# Fitting a nanobody to a Clostridium YopX domain protein

A tyrosine projects from a helix of the YopX protein domain-containing protein of Clostridium, forming an aromatic patch with the phenylalanine beside it. A nanobody directed at this surface was edited step by step. All structures and binding outcomes described here were computed, and none came from an experiment.

Target sequence: MISFKTMWEDVSGLITREEIDDIEIIEKYKDGFVVRHSEGNCFVNKNDFIDVWCNILYFKEMPKNQIFNGPRESFKYVYAVMKNLPYIKDNAEVIRLVE

Starting nanobody: QVQLQESGGGLVQPGGSLRLSCAASGFDDDDYLEYWVRQAPEKGLEWVSTILPYSGYAYYKDSVKGRFTVSRDNAKNTLYLQMNSLKPEDAAQYYCAKRPIFELTPGSPLTDADYRGQGTQVTVSS

Predicted complex (target, then binder):
């Protein structure tokens, strides 16, 4: 069973190994990272990952409509990172844990 | 030593409103998910709502979405549950709970908690 601690450590590993293609991460901090954006850089907080992780915990999945059209601009960056984790299944409509 | 104390329960008519409070003391910072669970006599614990400590973003059980609002007053270290349009199926003992964010796992029950108060009773008369 994958804890949030383990997931967050795996995210740090992905960033360090530069295994995230869809976004440009320009700075990494203990509690988040900075993504380059045309209208200004965006800080993606560990708590944004908690939001998506909780959706998966409470509802089995996170709908892509909530990621791209939801209240948090940072969710699309969380998705760009999380889809590279081996225990995340990414399809056209949702992300969820693999069985 | 840590404590959680719920209050604000009572007897209401269907369609009525109640506001529950949960006073927290002895906790070190905002590293916890804070949430409400409830228990009806013939049912087990049921998750109701969760609020994130940093963002304040909230999650709700589908059957209460739009009727209940969870919130937090950081200055008073108090969690609230505003319950509107109450239905007979909402009658239960309501507990506030905390769970370390660091230990969140996808396989854990939504009602799993490291800390939980003694609860406050909500009764909805027909």
């Amino acid at each position: 069973m994958i804890s949030f601690k383990t997931m967050w450590e795996d995210v740090s590993g992905l960033i360090t190994r530069e295994e995230i293609d869809d976004i440009e991460i320009i700075e990494k901090y203990k509690d988040g990272f900075v993504v380059r954006h045309s209208e200004g850089n965006c800080f993606v907080n560990k708590n944004d990952f908690i939001d998506v992780w909780c959706n998966i915990l409470y509802f089995k999945e996170m709908p892509k409509n909530q990621i791209f059209n939801g209240p948090r601009e940072s969710f699309k960056y969380v998705y760009a990172v999380m889809k590279n984790l081996p225990y995340i299944k990414d399809n056209a409509e949702v992300i969820r844990l693999v069985e | 030593q840590v404590q959680l104390q719920e209050s604000g329960g009572g007897l209401v008519q269907p369609g009525g409103s109640l506001r529950l409070s949960c006073a927290a003391s002895g906790f070190d910072d905002d590293d916890y998910l804070e949430y409400w669970v409830r228990q009806a006599p013939e049912k087990g614990l049921e998750w109701v709502s969760t609020i994130l400590p940093y963002s304040g973003y909230a999650y709700y059980k589908d059957s209460v979405k739009g009727r209940f609002t969870v919130s937090r007053d950081n200055a008073k270290n108090t969690l609230y549950l505003q319950m509107n349009s109450l239905k007979p199926e909402d009658a239960a003992q309501y507990y506030c709970a905390k769970r370390p964010i660091f230990e969140l796992t996808p396989g854990s029950p939504l009602t799993d908690a490291d800390y939980r108060g003694q609860g406050t009773q909500v009764t909805v008369s027909s």

Numbering runs sequentially along each chain, not by an antibody scheme, and residues belong to the binder unless marked as the target's. Initially, T50 and L110 met the tyrosine, target Y58, while W47 and Y59 lay against target F59. CDR3 also reached the target's N-terminus.

## Design 1: Y57→I and F102→E

Y57 in CDR2 had no stable partner, and F102 in CDR3 rested on target K5. With both replaced, the design was a better predicted binder and became the running best.

I57 packed against target Q66 and P71, while E102 formed a backbone-to-backbone hydrogen bond with target K5. A compact hydrophobe may have fitted better at 57, and glutamate may have suited the nearby lysine, but neither edit was tested alone.

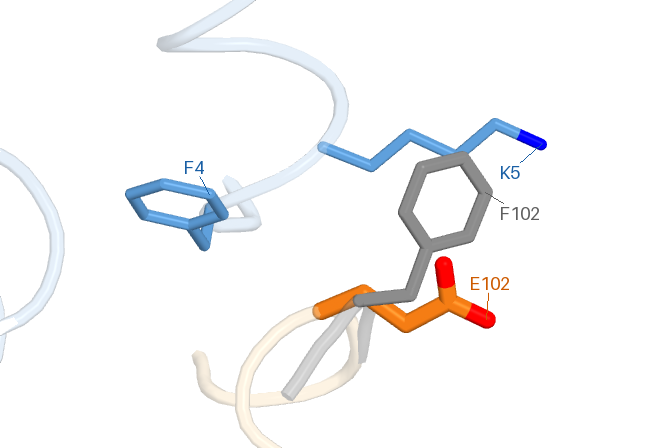
F102→E beside target F4 and K5, with the old side chain gray, the new one orange and target residues blue. Each close-up shows one of several predicted models, with close polar atoms joined by dashes; the discussion ignores those that don't recur across predictions.

## Design 2: T105→P

T105 in CDR3 lay against target M1 and S3. The proline version was expected to be a much stronger binder and took over as the running best.

P105 only grazed target M1 and Y58. L110 gained target F59, while P106 lost target L97. These contacts hardly explain so large a gain; proline's restricted backbone may have held the loop in a favorable shape.

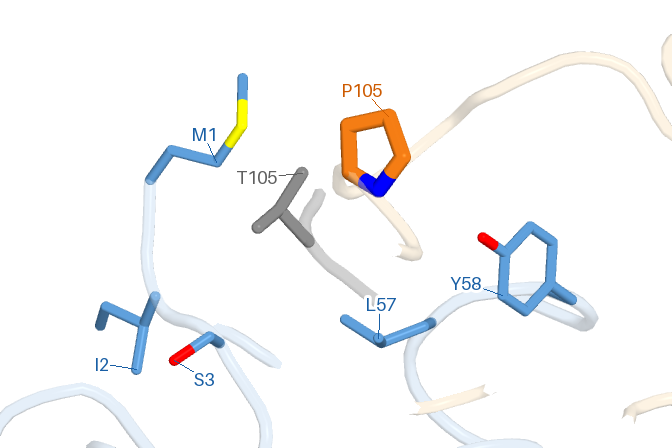
T105→P with target M1, S3, L57 and Y58.

## Design 3: I101→W and L104→Y

In CDR3, I101 sat among target F4, I50 and C54, while L104 had no lasting contact. By the model, the edited nanobody was far less likely to bind, and it was set aside.

W101 kept the same partners and Y104 brushed target Y58. However, D31 left target I50, and Y54 lost its backbone hydrogen bond to target R72. The added bulk may have displaced neighboring loops.

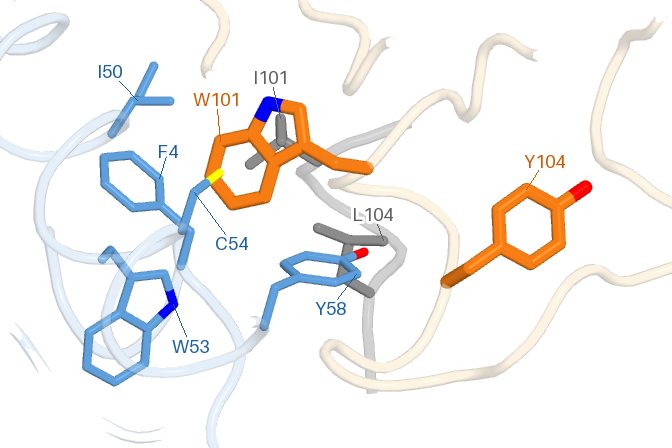
I101→W and L104→Y with target F4, I50, C54 and Y58.

## Design 4: L33→Y and R99→M

L33 in CDR1 packed against target Y58, which R99 in CDR3 touched lightly. The pair of edits gave a far poorer predicted binder and was dropped.

No reliable bound structure emerged. Crowding around the target tyrosine and loss of the arginine's charge were both possible causes.

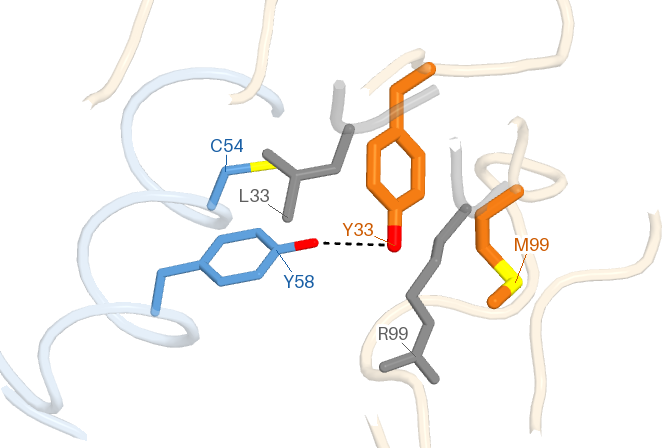
L33→Y and R99→M near target C54 and Y58.

## Design 5: Y59→T and L104→I

Y59 in CDR2 hydrogen-bonded to target N55 and lay against both it and target F59; L104 lacked a steady partner. The edits were expected to reduce affinity greatly, so the running best stood.

The model could not place this nanobody with confidence. Threonine was plausibly too short to replace the tyrosine, although L104→I may have contributed.

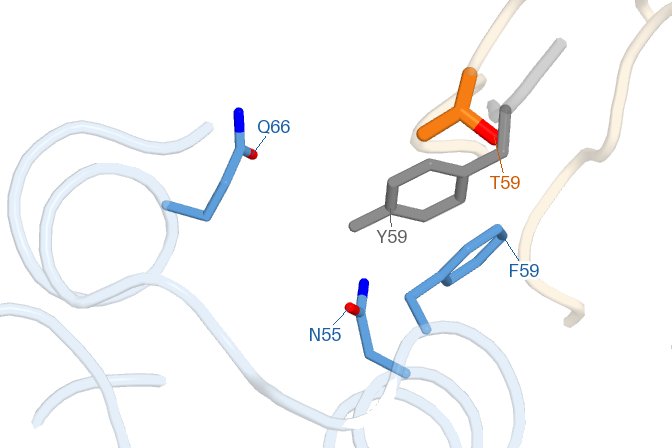
Y59→T with target N55, F59 and Q66.

## Design 6: L110→R

L110 in CDR3 covered target Y58 and F59. With arginine there, the nanobody was expected to be a weaker binder, and leucine stayed.

R110 packed against target Y58 and made a backbone hydrogen bond with it, but no longer reached target F59. New packing elsewhere did not compensate, suggesting that the aromatic pair preferred a nonpolar side chain spanning both rings.

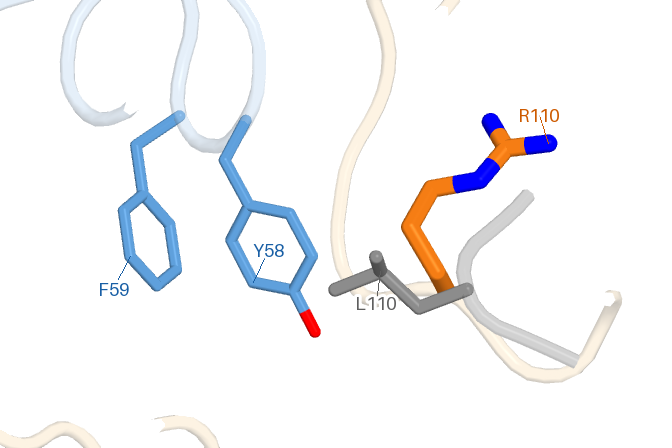
L110→R beside target Y58 and F59.

## Design 7: L33→I and P106→L

L33 leaned on target Y58, and P106 in CDR3 on target M1 and L57. The result was a poorer predicted binder and was not kept.

I33 still met target Y58, but L106 found no stable contact and L110 lost target F59. Despite new packing by other residues, removing this proline may have unsettled CDR3.

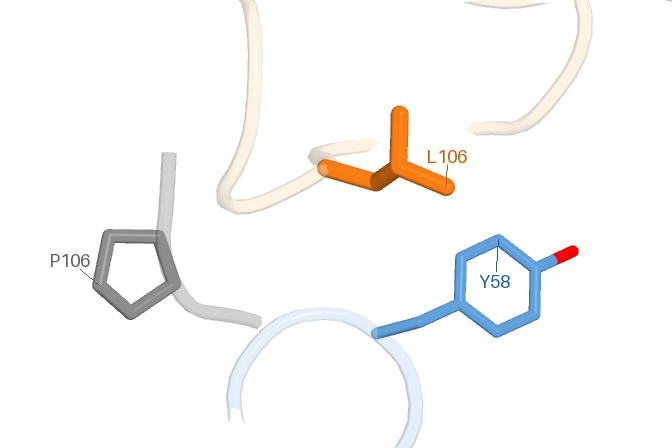
P106→L near target Y58, with the old binder laid onto the new pose.

## Design 8: L33→W and Y59→F

L33 contacted target Y58, while Y59 engaged target N55 and F59. This design was much less likely to bind, by the model, and both edits were discarded.

There was no trustworthy pose to inspect. Phenylalanine lacks tyrosine's hydrogen-bonding hydroxyl, and tryptophan is much larger than leucine; either difference could have mattered.

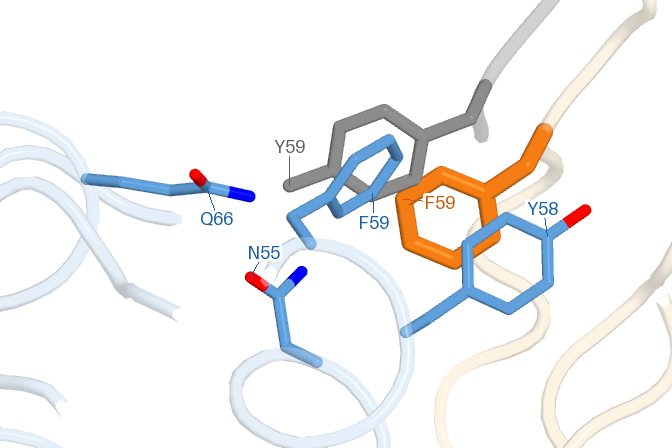
Binder Y59→F with target N55, Y58, F59 and Q66.

## Design 9: L52→T and P105→V

L52 in CDR2 rested on target D51 and N55, and P105 skimmed target M1 and Y58. A large reduction in affinity was expected from these edits, and neither was retained.

T52 hydrogen-bonded to target D51 but gave up target N55, while V105 packed against target M1. D31, T50 and Y54 also lost contacts. The new hydrogen bond apparently could not offset reduced packing, a freer CDR3, or both.

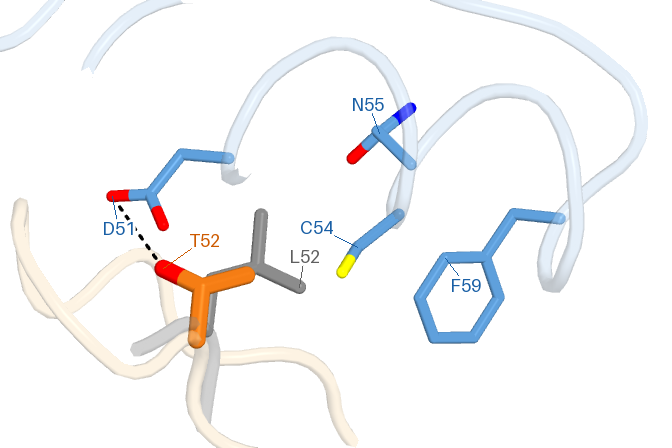
L52→T with target D51, C54, N55 and F59.

## Design 10: I57→F and P105→T

I57 nestled among target Q66, P71 and F75, whereas P105 made only glancing contacts. The edited design was expected to be a far weaker binder and went no further.

F57 kept only target P71. The restored T105 met target S3, and L104 regained a backbone hydrogen bond with target F4, but D31, T50 and L52 lost packing. Reversing the edit of design 2 probably accounted for part of the decline, and the rigid ring at 57 may have added to it.

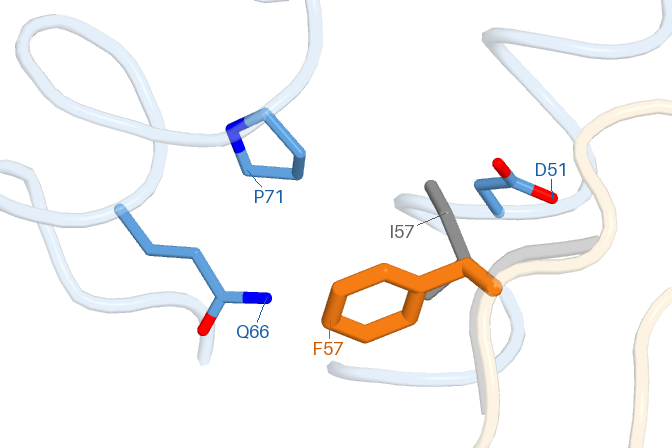
I57→F near target D51, Q66 and P71, with the old binder laid onto the new pose.

## Design 11: Y59→Q and P105→V

Y59 bridged target N55 and F59, and P105 lightly touched target M1 and Y58. Replacing them produced a much poorer predicted binder, leaving the running best unchanged.

Q59 preserved the hydrogen bond to target N55 and the contact with target F59, though it stopped packing against the asparagine. V105 lay on target M1 and S3. With so much retained, the likely cost was losing the aromatic ring, the proline's constraint, or both.

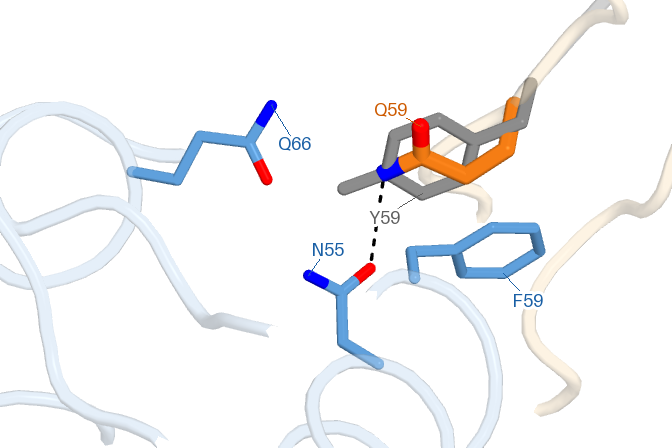
Y59→Q with target N55, F59 and Q66.

## Design 12: L52→G

L52 lay across target D51 and N55. Glycine made the nanobody far less likely to bind, by the model, and was rejected.

No dependable complex was predicted. This lone edit suggested that position 52 needed a side chain against the helix, although glycine may also have loosened CDR2.

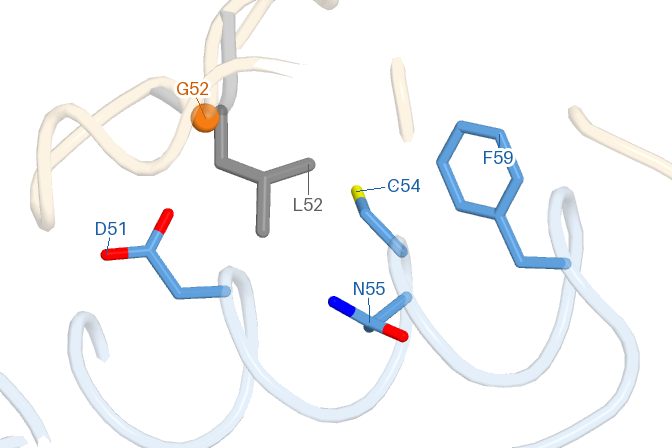
L52→G with target D51, C54, N55 and F59.

## Design 13: S108→D

S108 in CDR3 just reached target Y58. Aspartate was expected to reduce affinity sharply, so serine remained.

D108 had no persistent contact. Losing so faint a touch did not explain the result; the charge may have disturbed the loop.

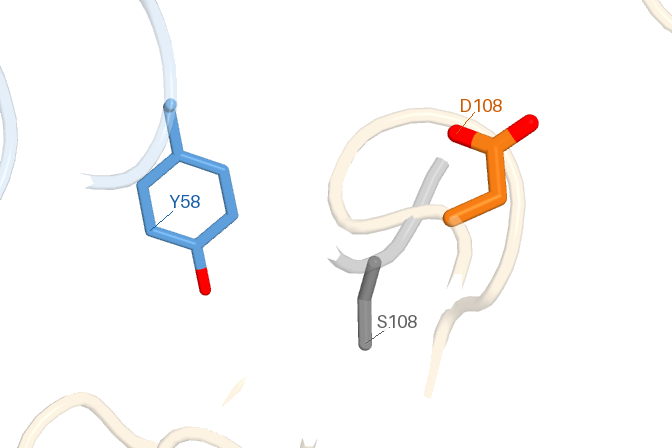
S108→D near target Y58.

## Design 14: Y54→V and S108→R

Y54 in CDR2 covered target N47, I50 and D51, with backbone hydrogen bonds to target D51 and R72. S108 grazed target Y58. The new design was a far poorer predicted binder and was abandoned.

Its placement was uncertain. Valine probably could not cover the same surface as the ring, but a charge at 108 may again have been costly.

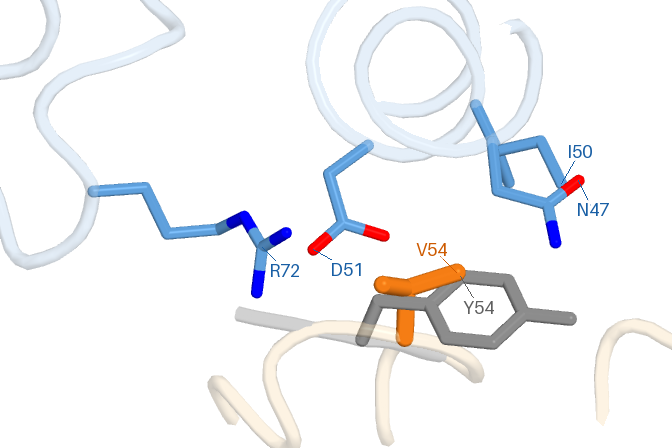
Y54→V with target N47, I50, D51 and R72.

## Design 15: L52→M and P100→N

L52 touched target D51 and N55, while P100 in CDR3 had no regular partner. Together the edits were expected to enhance affinity, and this design became the running best.

M52 packed against target C54, N55 and F59. N100 made no steady contact, and Y54 lost its bond to target R72. Methionine's longer, flexible chain plausibly helped by reaching the aromatic patch, though an indirect contribution from N100 could not be excluded.

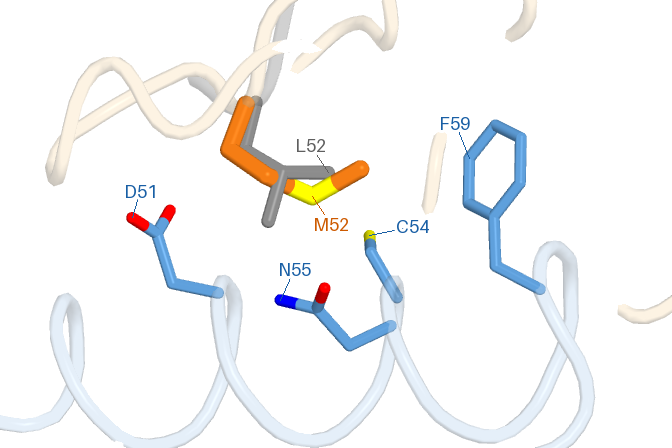
L52→M with target D51, C54, N55 and F59.

## Design 16: Y54→F and Y59→I

Y54 sat on target N47, I50 and D51, and Y59 on target N55 and F59. This nanobody was expected to be a weaker binder than the running best, so both tyrosines stayed.

F54 kept its packing and recovered the backbone bond to target R72. I59 held target F59 but lost target N55, hydrogen bond included, and S55 and E102 also lost contacts. Position 59 seemed the likelier cause, although the edits were not separated.

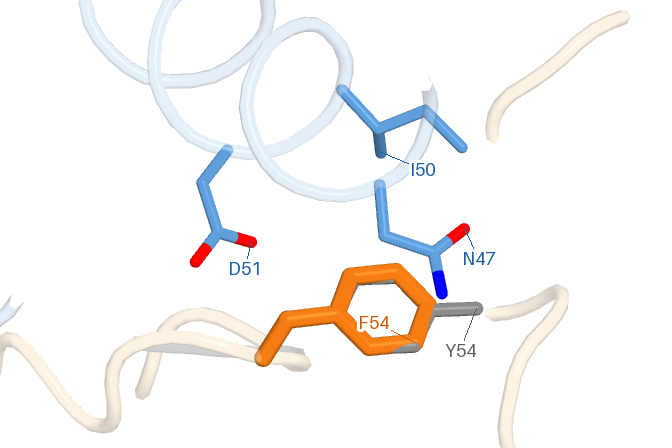
Y54→F with target N47, I50 and D51.

## What the target wants from a binder

Design 15 was the best overall, carrying L52→M, Y57→I, P100→N, F102→E and T105→P. It was a far better predicted binder than the start, with an interface modelled at moderate confidence.

Final nanobody: QVQLQESGGGLVQPGGSLRLSCAASGFDDDDYLEYWVRQAPEKGLEWVSTIMPYSGIAYYKDSVKGRFTVSRDNAKNTLYLQMNSLKPEDAAQYYCAKRNIEELPPGSPLTDADYRGQGTQVTVSS

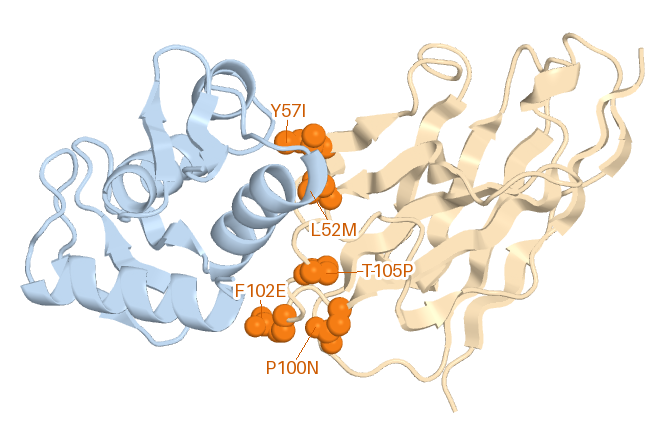
The final complex, with the target pale blue, the binder pale orange and side chains that differ from the start as orange spheres.

The predictions favored largely nonpolar cover for target Y58 and F59, supplied by L33, W47, M52, Y59 and L110. In CDR2 they favored a long hydrophobic side chain at 52, an aromatic ring at 54, isoleucine at 57, and tyrosine at 59, which combined packing with a hydrogen bond to target N55. In CDR3 they favored isoleucine at 101, glutamate at 102 beside target K5, and prolines at 105 and 106, with P105 the only gain traced to a single edit.

Single edits argued against glycine at 52, aspartate at 108 and arginine at 110. Paired edits argued, less directly, against large aromatics at 33, 57 and 101. Throughout, the predictions tended to favor snug packing and an apparently well-shaped CDR3 over added bulk or an isolated new hydrogen bond.